# Minibinder variants against a DUF1330 domain-containing protein

The target is a DUF1330 domain-containing protein from Pseudomonadota.

Target sequence: MSAYLIFVVHSAHDKALLQKYRDEAIPVVKSQGVKFFAGPVINAALENGPVDSSVVLEFPTVEDAQAWYKSPEYEPLKAMRQAAATSTTFIVESWPEGL

Starting binder sequence: SLNMTPAQREIFNDMRAVLKSHEPDATDQEVEDYWREFMAQNPGVGPKELFRRLIKFLAKVIIARRAAKAAQ

Co-folded model of the target and the binder:
Amino acid sequence: MSAYLIFVVHSAHDKALLQKYRDEAIPVVKSQGVKFFAGPVINAALENGPVDSSVVLEFPTVEDAQAWYKSPEYEPLKAMRQAAATSTTFIVESWPEGL
Amino acid sequence: SLNMTPAQREIFNDMRAVLKSHEPDATDQEVEDYWREFMAQNPGVGPKELFRRLIKFLAKVIIARRAAKAAQ
Repeated sequence: MSAYLIFVVHSAHDKALLQKYRDEAIPVVKSQGVKFFAGPVINAALENGPVDSSVVLEFPTVEDAQAWYKSPEYEPLKAMRQAAATSTTFIVESWPEGL
Repeated sequence: SLNMTPAQREIFNDMRAVLKSHEPDATDQEVEDYWREFMAQNPGVGPKELFRRLIKFLAKVIIARRAAKAAQ
């Protein structure tokens, strides 16, 4: 069973700060053993936008993803992303067994 | 008035943008006070390391402000 924390950046009004966020967030995610599951390049924009980039992080559980998103280590990075860009962020769980 | 190198001014602007976005009730005077405290704690630190330390400093500021608001 897995959970996926999904970031969709729609647009960035402060591209320099967003890049600083990315540069600092990658080492933090790696140091915590969190898996970069997919992204960041939008290979095809199919419906409704804008979409600039998307990252999918994989966690063992929804609770683990929630705890990471609210962690003191991520909090200032979260604030940088929010200050630099318009984004949608959400958590989904893997398909139930038997689908 | 704050005496800042161009690199420090960029970091100050990042601090202000992040704090105002996350804590919209933060005043310009409070931002300036936080900057003075931060710089006093980090004399002679180069720009790249200073920015990394700002990340940690901001975490503390945000947590403290939330705790103060929860106590009101």

All structures and binding outcomes described here are predicted by computation, and none has been measured.

## Trial 1

Problem: What does A17F, which puts an aromatic ring in place of a methyl group in the binder's first helix, do to the starting design?

Solution: The swap is predicted to impair binding. Binder Ala17 only grazes target Ala83, and with phenylalanine there the binder cannot be placed reliably on the target. The ring may need more room than this spot offers. The starting sequence remains the working design.

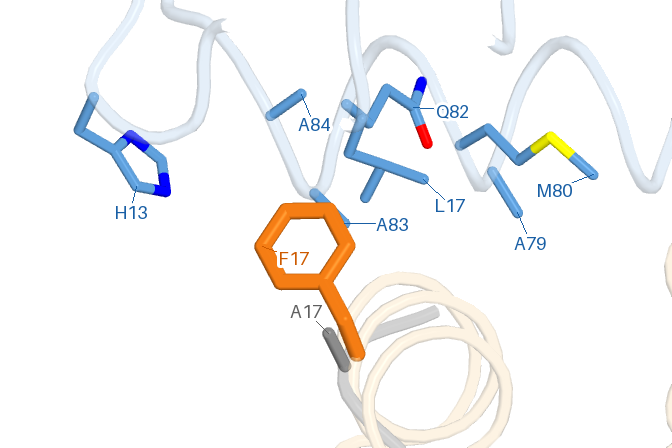
A17F overlaid on the earlier design's pose, with the old side chain gray, the new one orange and target residues, including Leu17, Met80 and Ala83, blue. Here and below, any dashes link polar atoms that lie close in one sampled model; a bond that most other predictions lack is treated as absent in the text.

## Trial 2

Problem: How does the binder fare with A59R, a long, positive side chain in its third helix?

Solution: This variant is predicted to bind worse and is set aside. Binder Ala59 rests against target Pro76, a methyl group meeting a nonpolar ring. The arginine variant yields no dependable binding pose, possibly because such a close fit cannot accommodate a large residue.

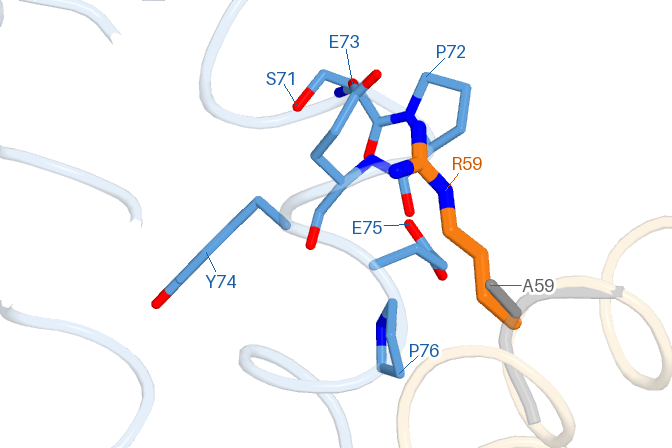
A59R superimposed on the earlier design's pose, near target Pro72, Glu75 and Pro76.

## Trial 3

Problem: L58I moves the branch point of a hydrophobic side chain in the third helix. Does it matter?

Solution: Predicted binding is essentially unchanged. Binder Leu58 just brushes target Pro76, and Ile58 makes no persistent contact, so the lost touch probably contributes little. The working design keeps leucine.

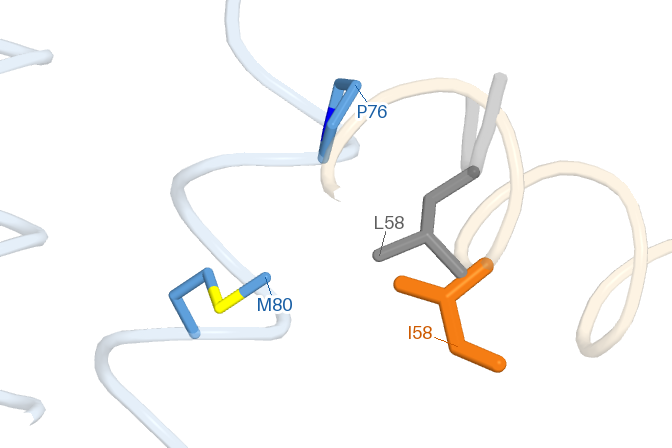
L58I shown with target Pro76 and Met80.

## Trial 4

Problem: What follows when I55R exchanges a hydrophobic residue for a charged one in the third helix?

Solution: The swap is computed to be unfavorable. Binder Ile55 nestles among target Glu24, Pro76, Leu77 and Met80, whereas the arginine variant has no convincing bound arrangement. Although Glu24 offers an opposite charge, the patch is mostly nonpolar and probably cannot repay the cost of stripping water from arginine. Ile55 stays.

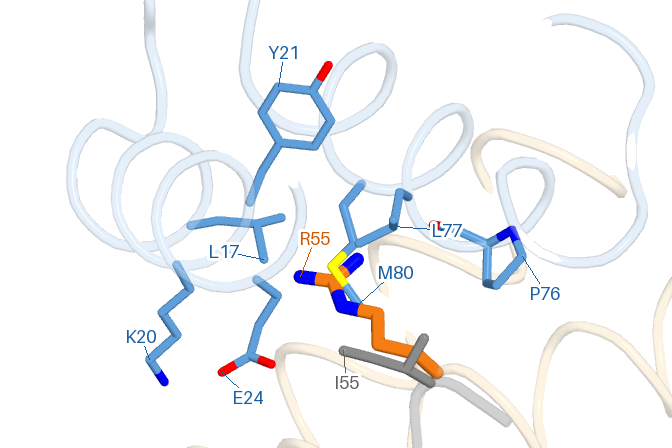
I55R laid over the earlier design's pose, with target Glu24, Pro76, Leu77 and Met80.

## Trial 5

Problem: V18M gives the first helix a longer, more flexible nonpolar side chain. What is the effect?

Solution: The variant is predicted to bind about as well as the working design. Binder Val18 and Met18 both lie against target Ala79 and Met80, so the extra length reaches no new partner. The swap is not carried forward.

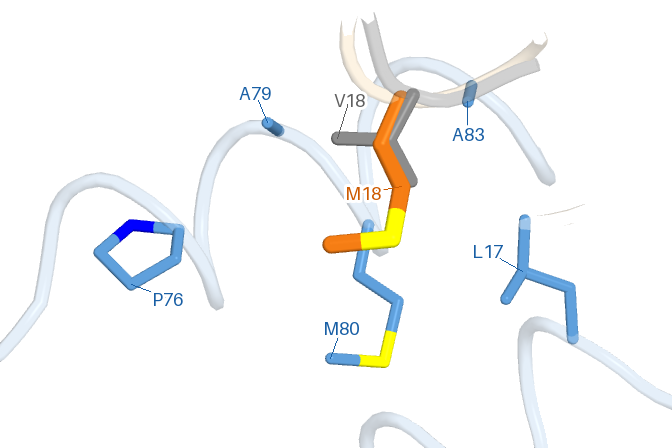
V18M beside target Pro76, Ala79 and Met80.

## Trial 6

Problem: What happens when V18T in the first helix is combined with F51L in the third?

Solution: Together they are predicted to impair binding, and neither is kept. Binder Val18 touches target Ala79 and Met80, while binder Phe51 spans target Lys20, Glu24 and Met80. The variant cannot be positioned with confidence. Threonine brings a hydroxyl to a nonpolar contact and leucine offers less surface than the ring, so either or both could be responsible.

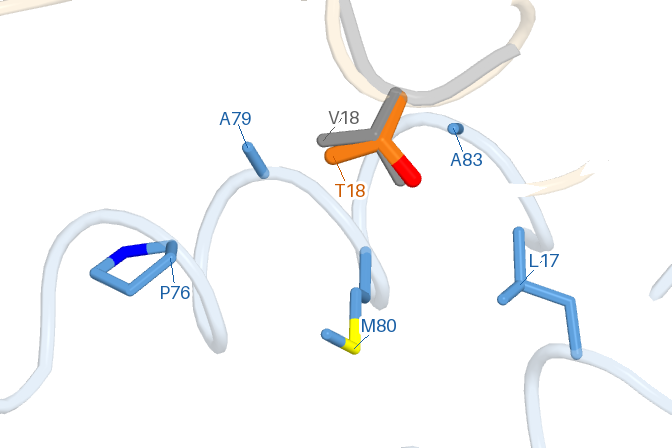
V18T overlaid on the earlier design's pose, near target Ala79 and Met80.

## Trial 7

Problem: S21Q lengthens a polar side chain in the first helix, and Y34E adds an acid to the second. How does the pair compare with the working design?

Solution: The pair is computed to be roughly neutral. Binder Ser21 contacts target Ala83, and Gln21 reaches target Gln82 as well. Binder position 34 has no lasting contact with the target as either tyrosine or glutamate. A wider footprint does not guarantee a gain, and the working design is unchanged.

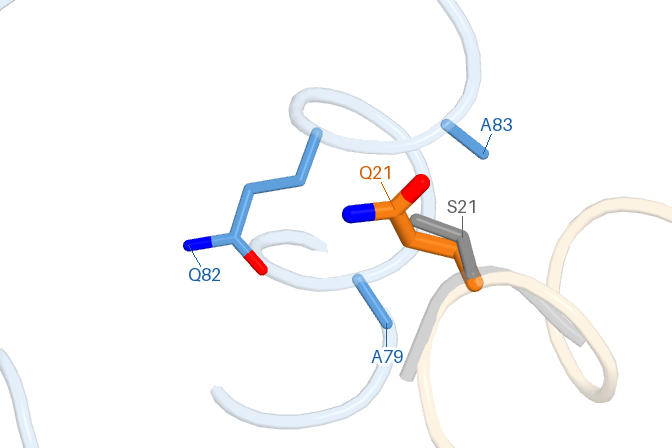
S21Q with target Ala79, Gln82 and Ala83.

## Trial 8

Problem: R66E reverses a charge toward the end of the third helix. What results?

Solution: The reversal is predicted to improve binding. Binder Arg66 lies along target Glu75 and forms a salt bridge with it, whereas Glu66 has no stable partner on the target. Binder His22 also loses its contact with target Ala79. These losses do not explain the gain, but they show that a modelled salt bridge need not be worth preserving. R66E enters the working design.

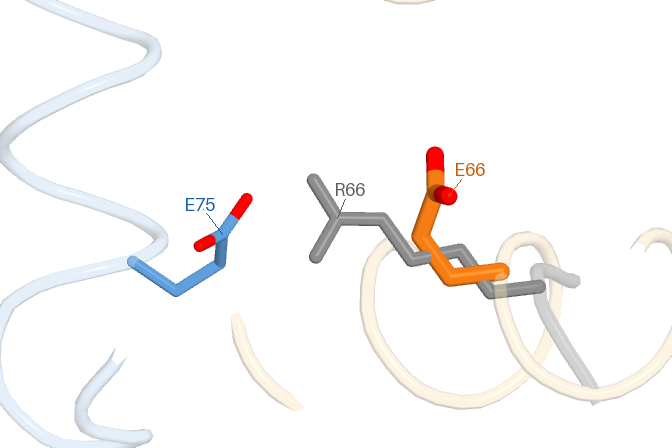
R66E shown with target Glu75.

## Trial 9

Problem: How do two hydrophobic exchanges in the third helix, I55M and I63F, perform together?

Solution: The variant is predicted to bind worse. Binder Ile55 meets target Glu24, Pro76, Leu77 and Met80, of which Met55 retains only Met80. Binder Ile63 touches target Pro72, while Phe63 holds no steady contact. Thinner packing at position 55 is a plausible cause, though the trial does not separate the swaps. Both are dropped.

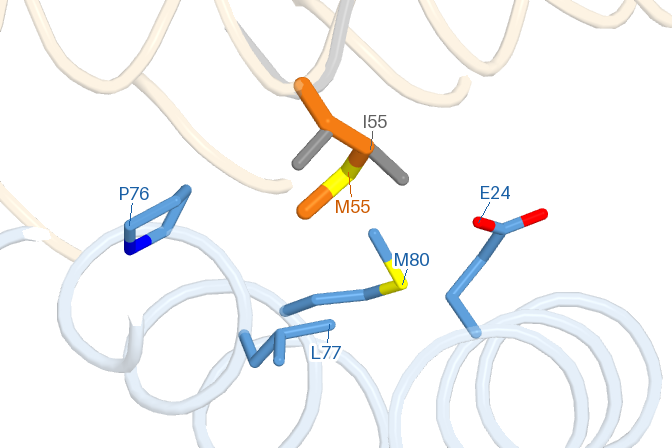
I55M among target Glu24, Pro76, Leu77 and Met80.

## Trial 10

Problem: I63A trims a third-helix side chain to a methyl group. What does this do?

Solution: The swap is computed to be favorable and joins the working design. The contact between binder Ile63 and target Pro72 disappears, and Ala63 makes no regular contact in its place, so the contacts leave the improvement unexplained. One possibility is that alanine, which favors a helix more than isoleucine or phenylalanine does, steadies this part of the binder.

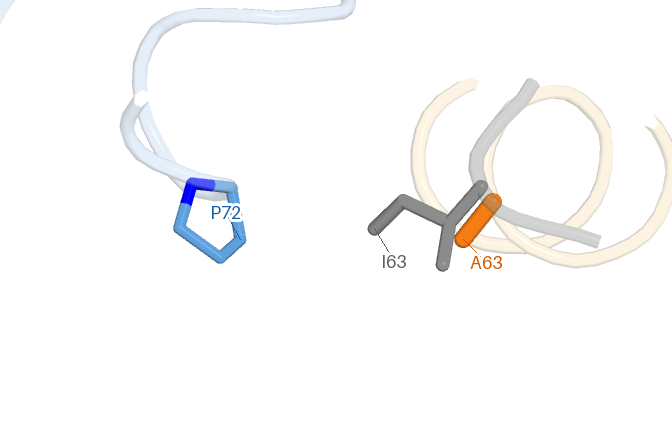
I63A shown with target Pro72.

## Trial 11

Problem: V18I adds a carbon to a branched side chain in the first helix. How does the design respond?

Solution: It is predicted to bind better. Binder Ile18 keeps valine's contacts with target Ala79 and Met80. Nearby, binder Ser21 gains hydrogen bonds to the backbone of target Ala79 and Ala83, and binder His22 hydrogen-bonds to target Glu75. Since methionine made little difference here, added bulk in a branched shape may be what seats the helix better. V18I is carried forward.

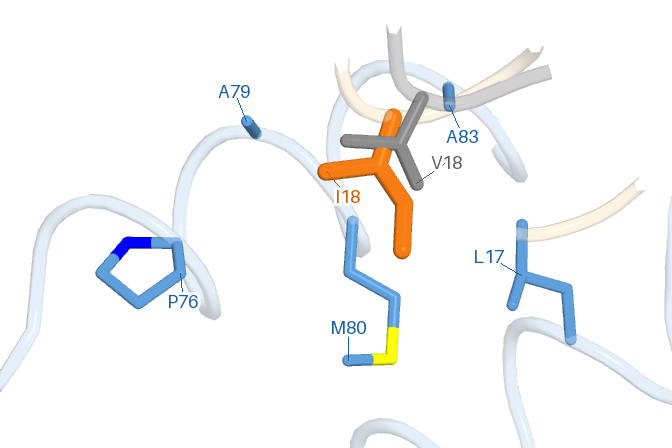
V18I with target Pro76, Ala79, Met80 and Ala83.

## Trial 12

Problem: S21V and H22A make neighboring polar residues in the first helix nonpolar. What is their joint effect?

Solution: The pair is predicted to improve binding, and the working design takes both. Binder Val21 gives up serine's hydrogen bonds to the target backbone but fits against target Ala79, Gln82 and Ala83. Binder Ala22 loses histidine's hydrogen bond and packing with target Glu75 and only skims Ala79, which binder Ile18 no longer contacts.

Hydrogen bonds near a surface compete with water, so nonpolar packing may be worth more here. Neither swap can be credited alone.

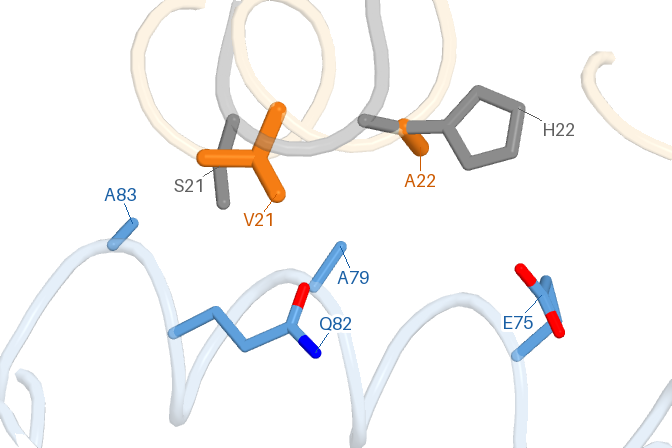
S21V and H22A beside target Glu75, Ala79, Gln82 and Ala83.

## Trial 13

Problem: What comes of V21N, which places a small polar amide in the first helix?

Solution: This swap is computed to be unfavorable. Binder Asn21 touches target Ala79, Gln82 and Ala83 just as valine does, and binder Ile18 even regains Ala79. The likely difference is chemical: an amide is costlier to shield from water than valine's methyl groups, and asparagine is a poor helix former. Val21 remains.

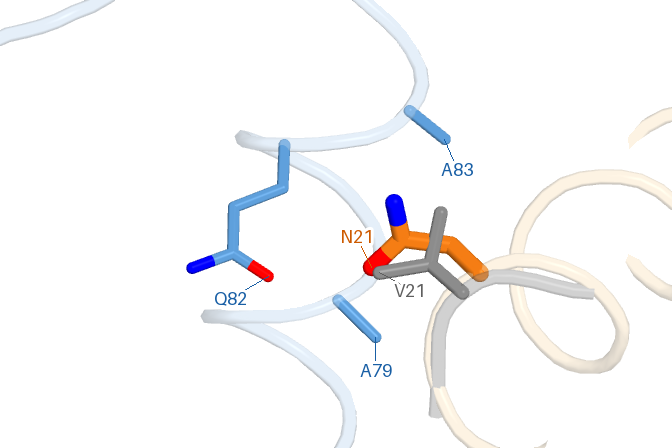
V21N next to target Ala79, Gln82 and Ala83.

## Trial 14

Problem: In the third helix, F51M replaces a ring with a flexible chain and K69R exchanges one positive residue for another. Does the prediction move?

Solution: Computed binding stays about level. Binder Phe51 covers target Lys20, Glu24 and Met80, while Met51 keeps only Met80. Neither lysine nor arginine at binder position 69 engages the target consistently. This suggests that the nonpolar contact with Met80 may be the main job of position 51. Neither swap is adopted.

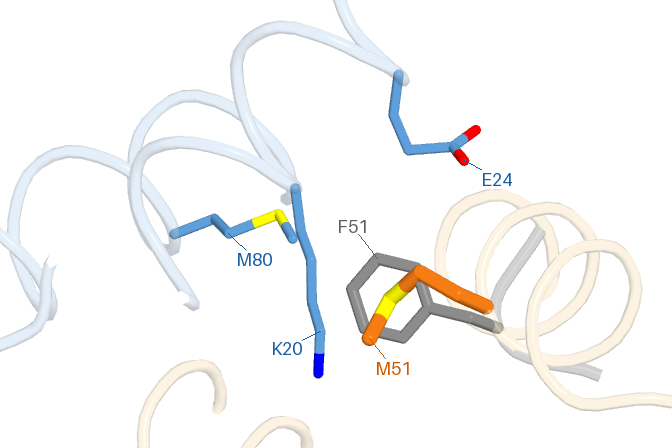
F51M with target Lys20, Glu24 and Met80.

## Trial 15

Problem: How does I55K, which introduces a flexible side chain ending in an amine, affect the third helix's part in binding?

Solution: The variant is predicted to bind far worse. In the working design, binder Ile55 sits against target Pro76, Leu77 and Met80, and with lysine no trustworthy pose emerges. As with arginine, the probable penalty is a charge pushed into a hydrophobic patch. Isoleucine is retained.

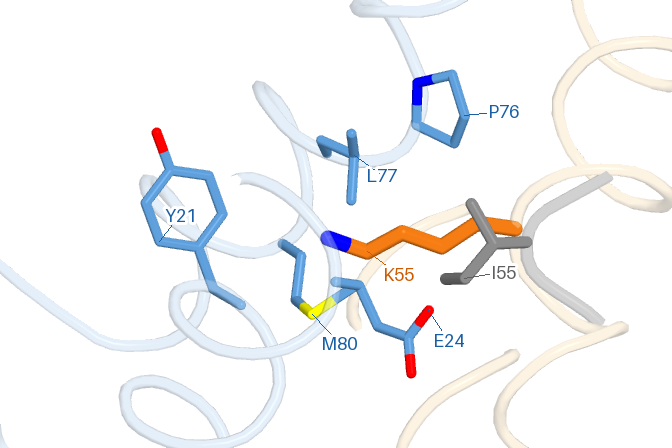
I55K superimposed on the earlier design's pose, with target Pro76, Leu77 and Met80.

## Trial 16

Problem: D14E keeps a negative charge in the first helix and extends it by one methylene group. What is the outcome?

Solution: The swap is computed to be strongly unfavorable and is discarded. Binder Asp14 contacts target Leu17 and forms a salt bridge with target Lys20, while lying near the like charge of the target's own Asp14. Binder Glu14 keeps the Leu17 contact and the bridge, adds packing against Lys20 and no longer has that close like-charge pairing. These contacts do not account for so large a loss.

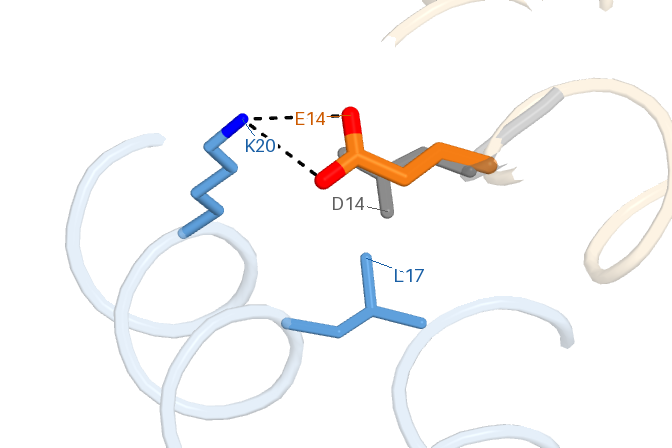
D14E beside target Leu17 and Lys20.

## Trial 17

Problem: What does A59F, a large aromatic side chain in the third helix, do to the working design?

Solution: It is predicted to impair binding severely. Binder Phe59 keeps alanine's contact with target Pro76 and adds target Pro72. Elsewhere, binder Ile18 gains target Ala79, while binder Ile62 loses target Glu75. Taken with A59R, this suggests that bulk here disturbs how the helix lies on the target, whether or not it is charged. Ala59 stays.

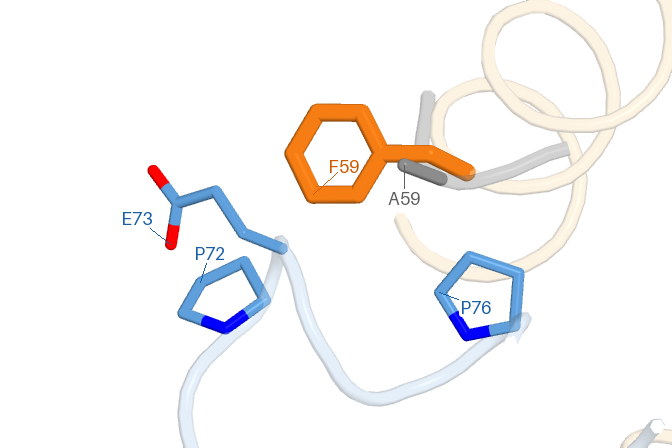
A59F with target Pro72, Glu73 and Pro76.

## What the predictions favor

The best design in the series carries V18I, S21V, H22A, I63A and R66E. It is predicted to bind far better than the starting design, and its interface is modelled with confidence.

Final binder sequence: SLNMTPAQREIFNDMRAILKVAEPDATDQEVEDYWREFMAQNPGVGPKELFRRLIKFLAKVIAAREAAKAAQ

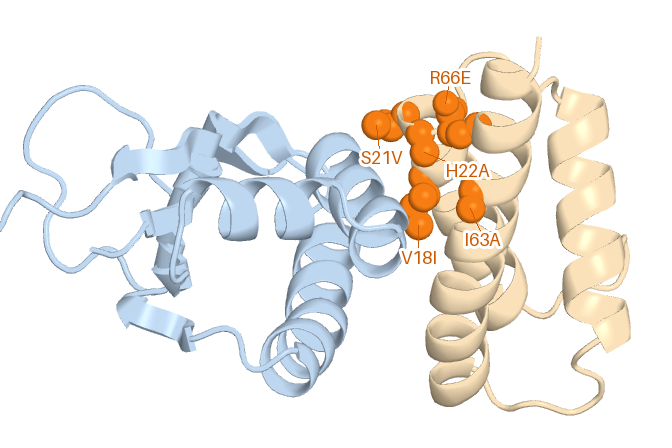
The whole final complex, with the target pale blue, the binder pale orange and side chains that differ from the start as orange spheres.

The predictions favor a binder whose first and third helices present nonpolar side chains to the target's helical surface around Pro76 and Met80. Binder Ile55 covers target Pro76, Leu77 and Met80, binder Ile18 meets Pro76 and Met80 in the final model, and binder Val21 covers Ala79, Gln82 and Ala83. Branched hydrophobic residues fare best at all three positions. Binder Phe51 also reaches target Met80, though methionine appears tolerable in its place, and binder Ala59 and Ile62 close around target Pro76.

Salt bridges link binder Glu10 and Asp14 to target Lys20, and binder Arg52 to target Glu24. Of these binder positions only 14 is varied, and aspartate is strongly preferred to glutamate. Alanine at binder position 63 and glutamate at 66 are favored without steady target contacts.

On the binder, the predictions argue against a positive charge at 55, bulky residues at 17 or 59, asparagine at 21 and a longer acid at 14. They favor side chains of suitable size and polarity over those that merely touch more of the target.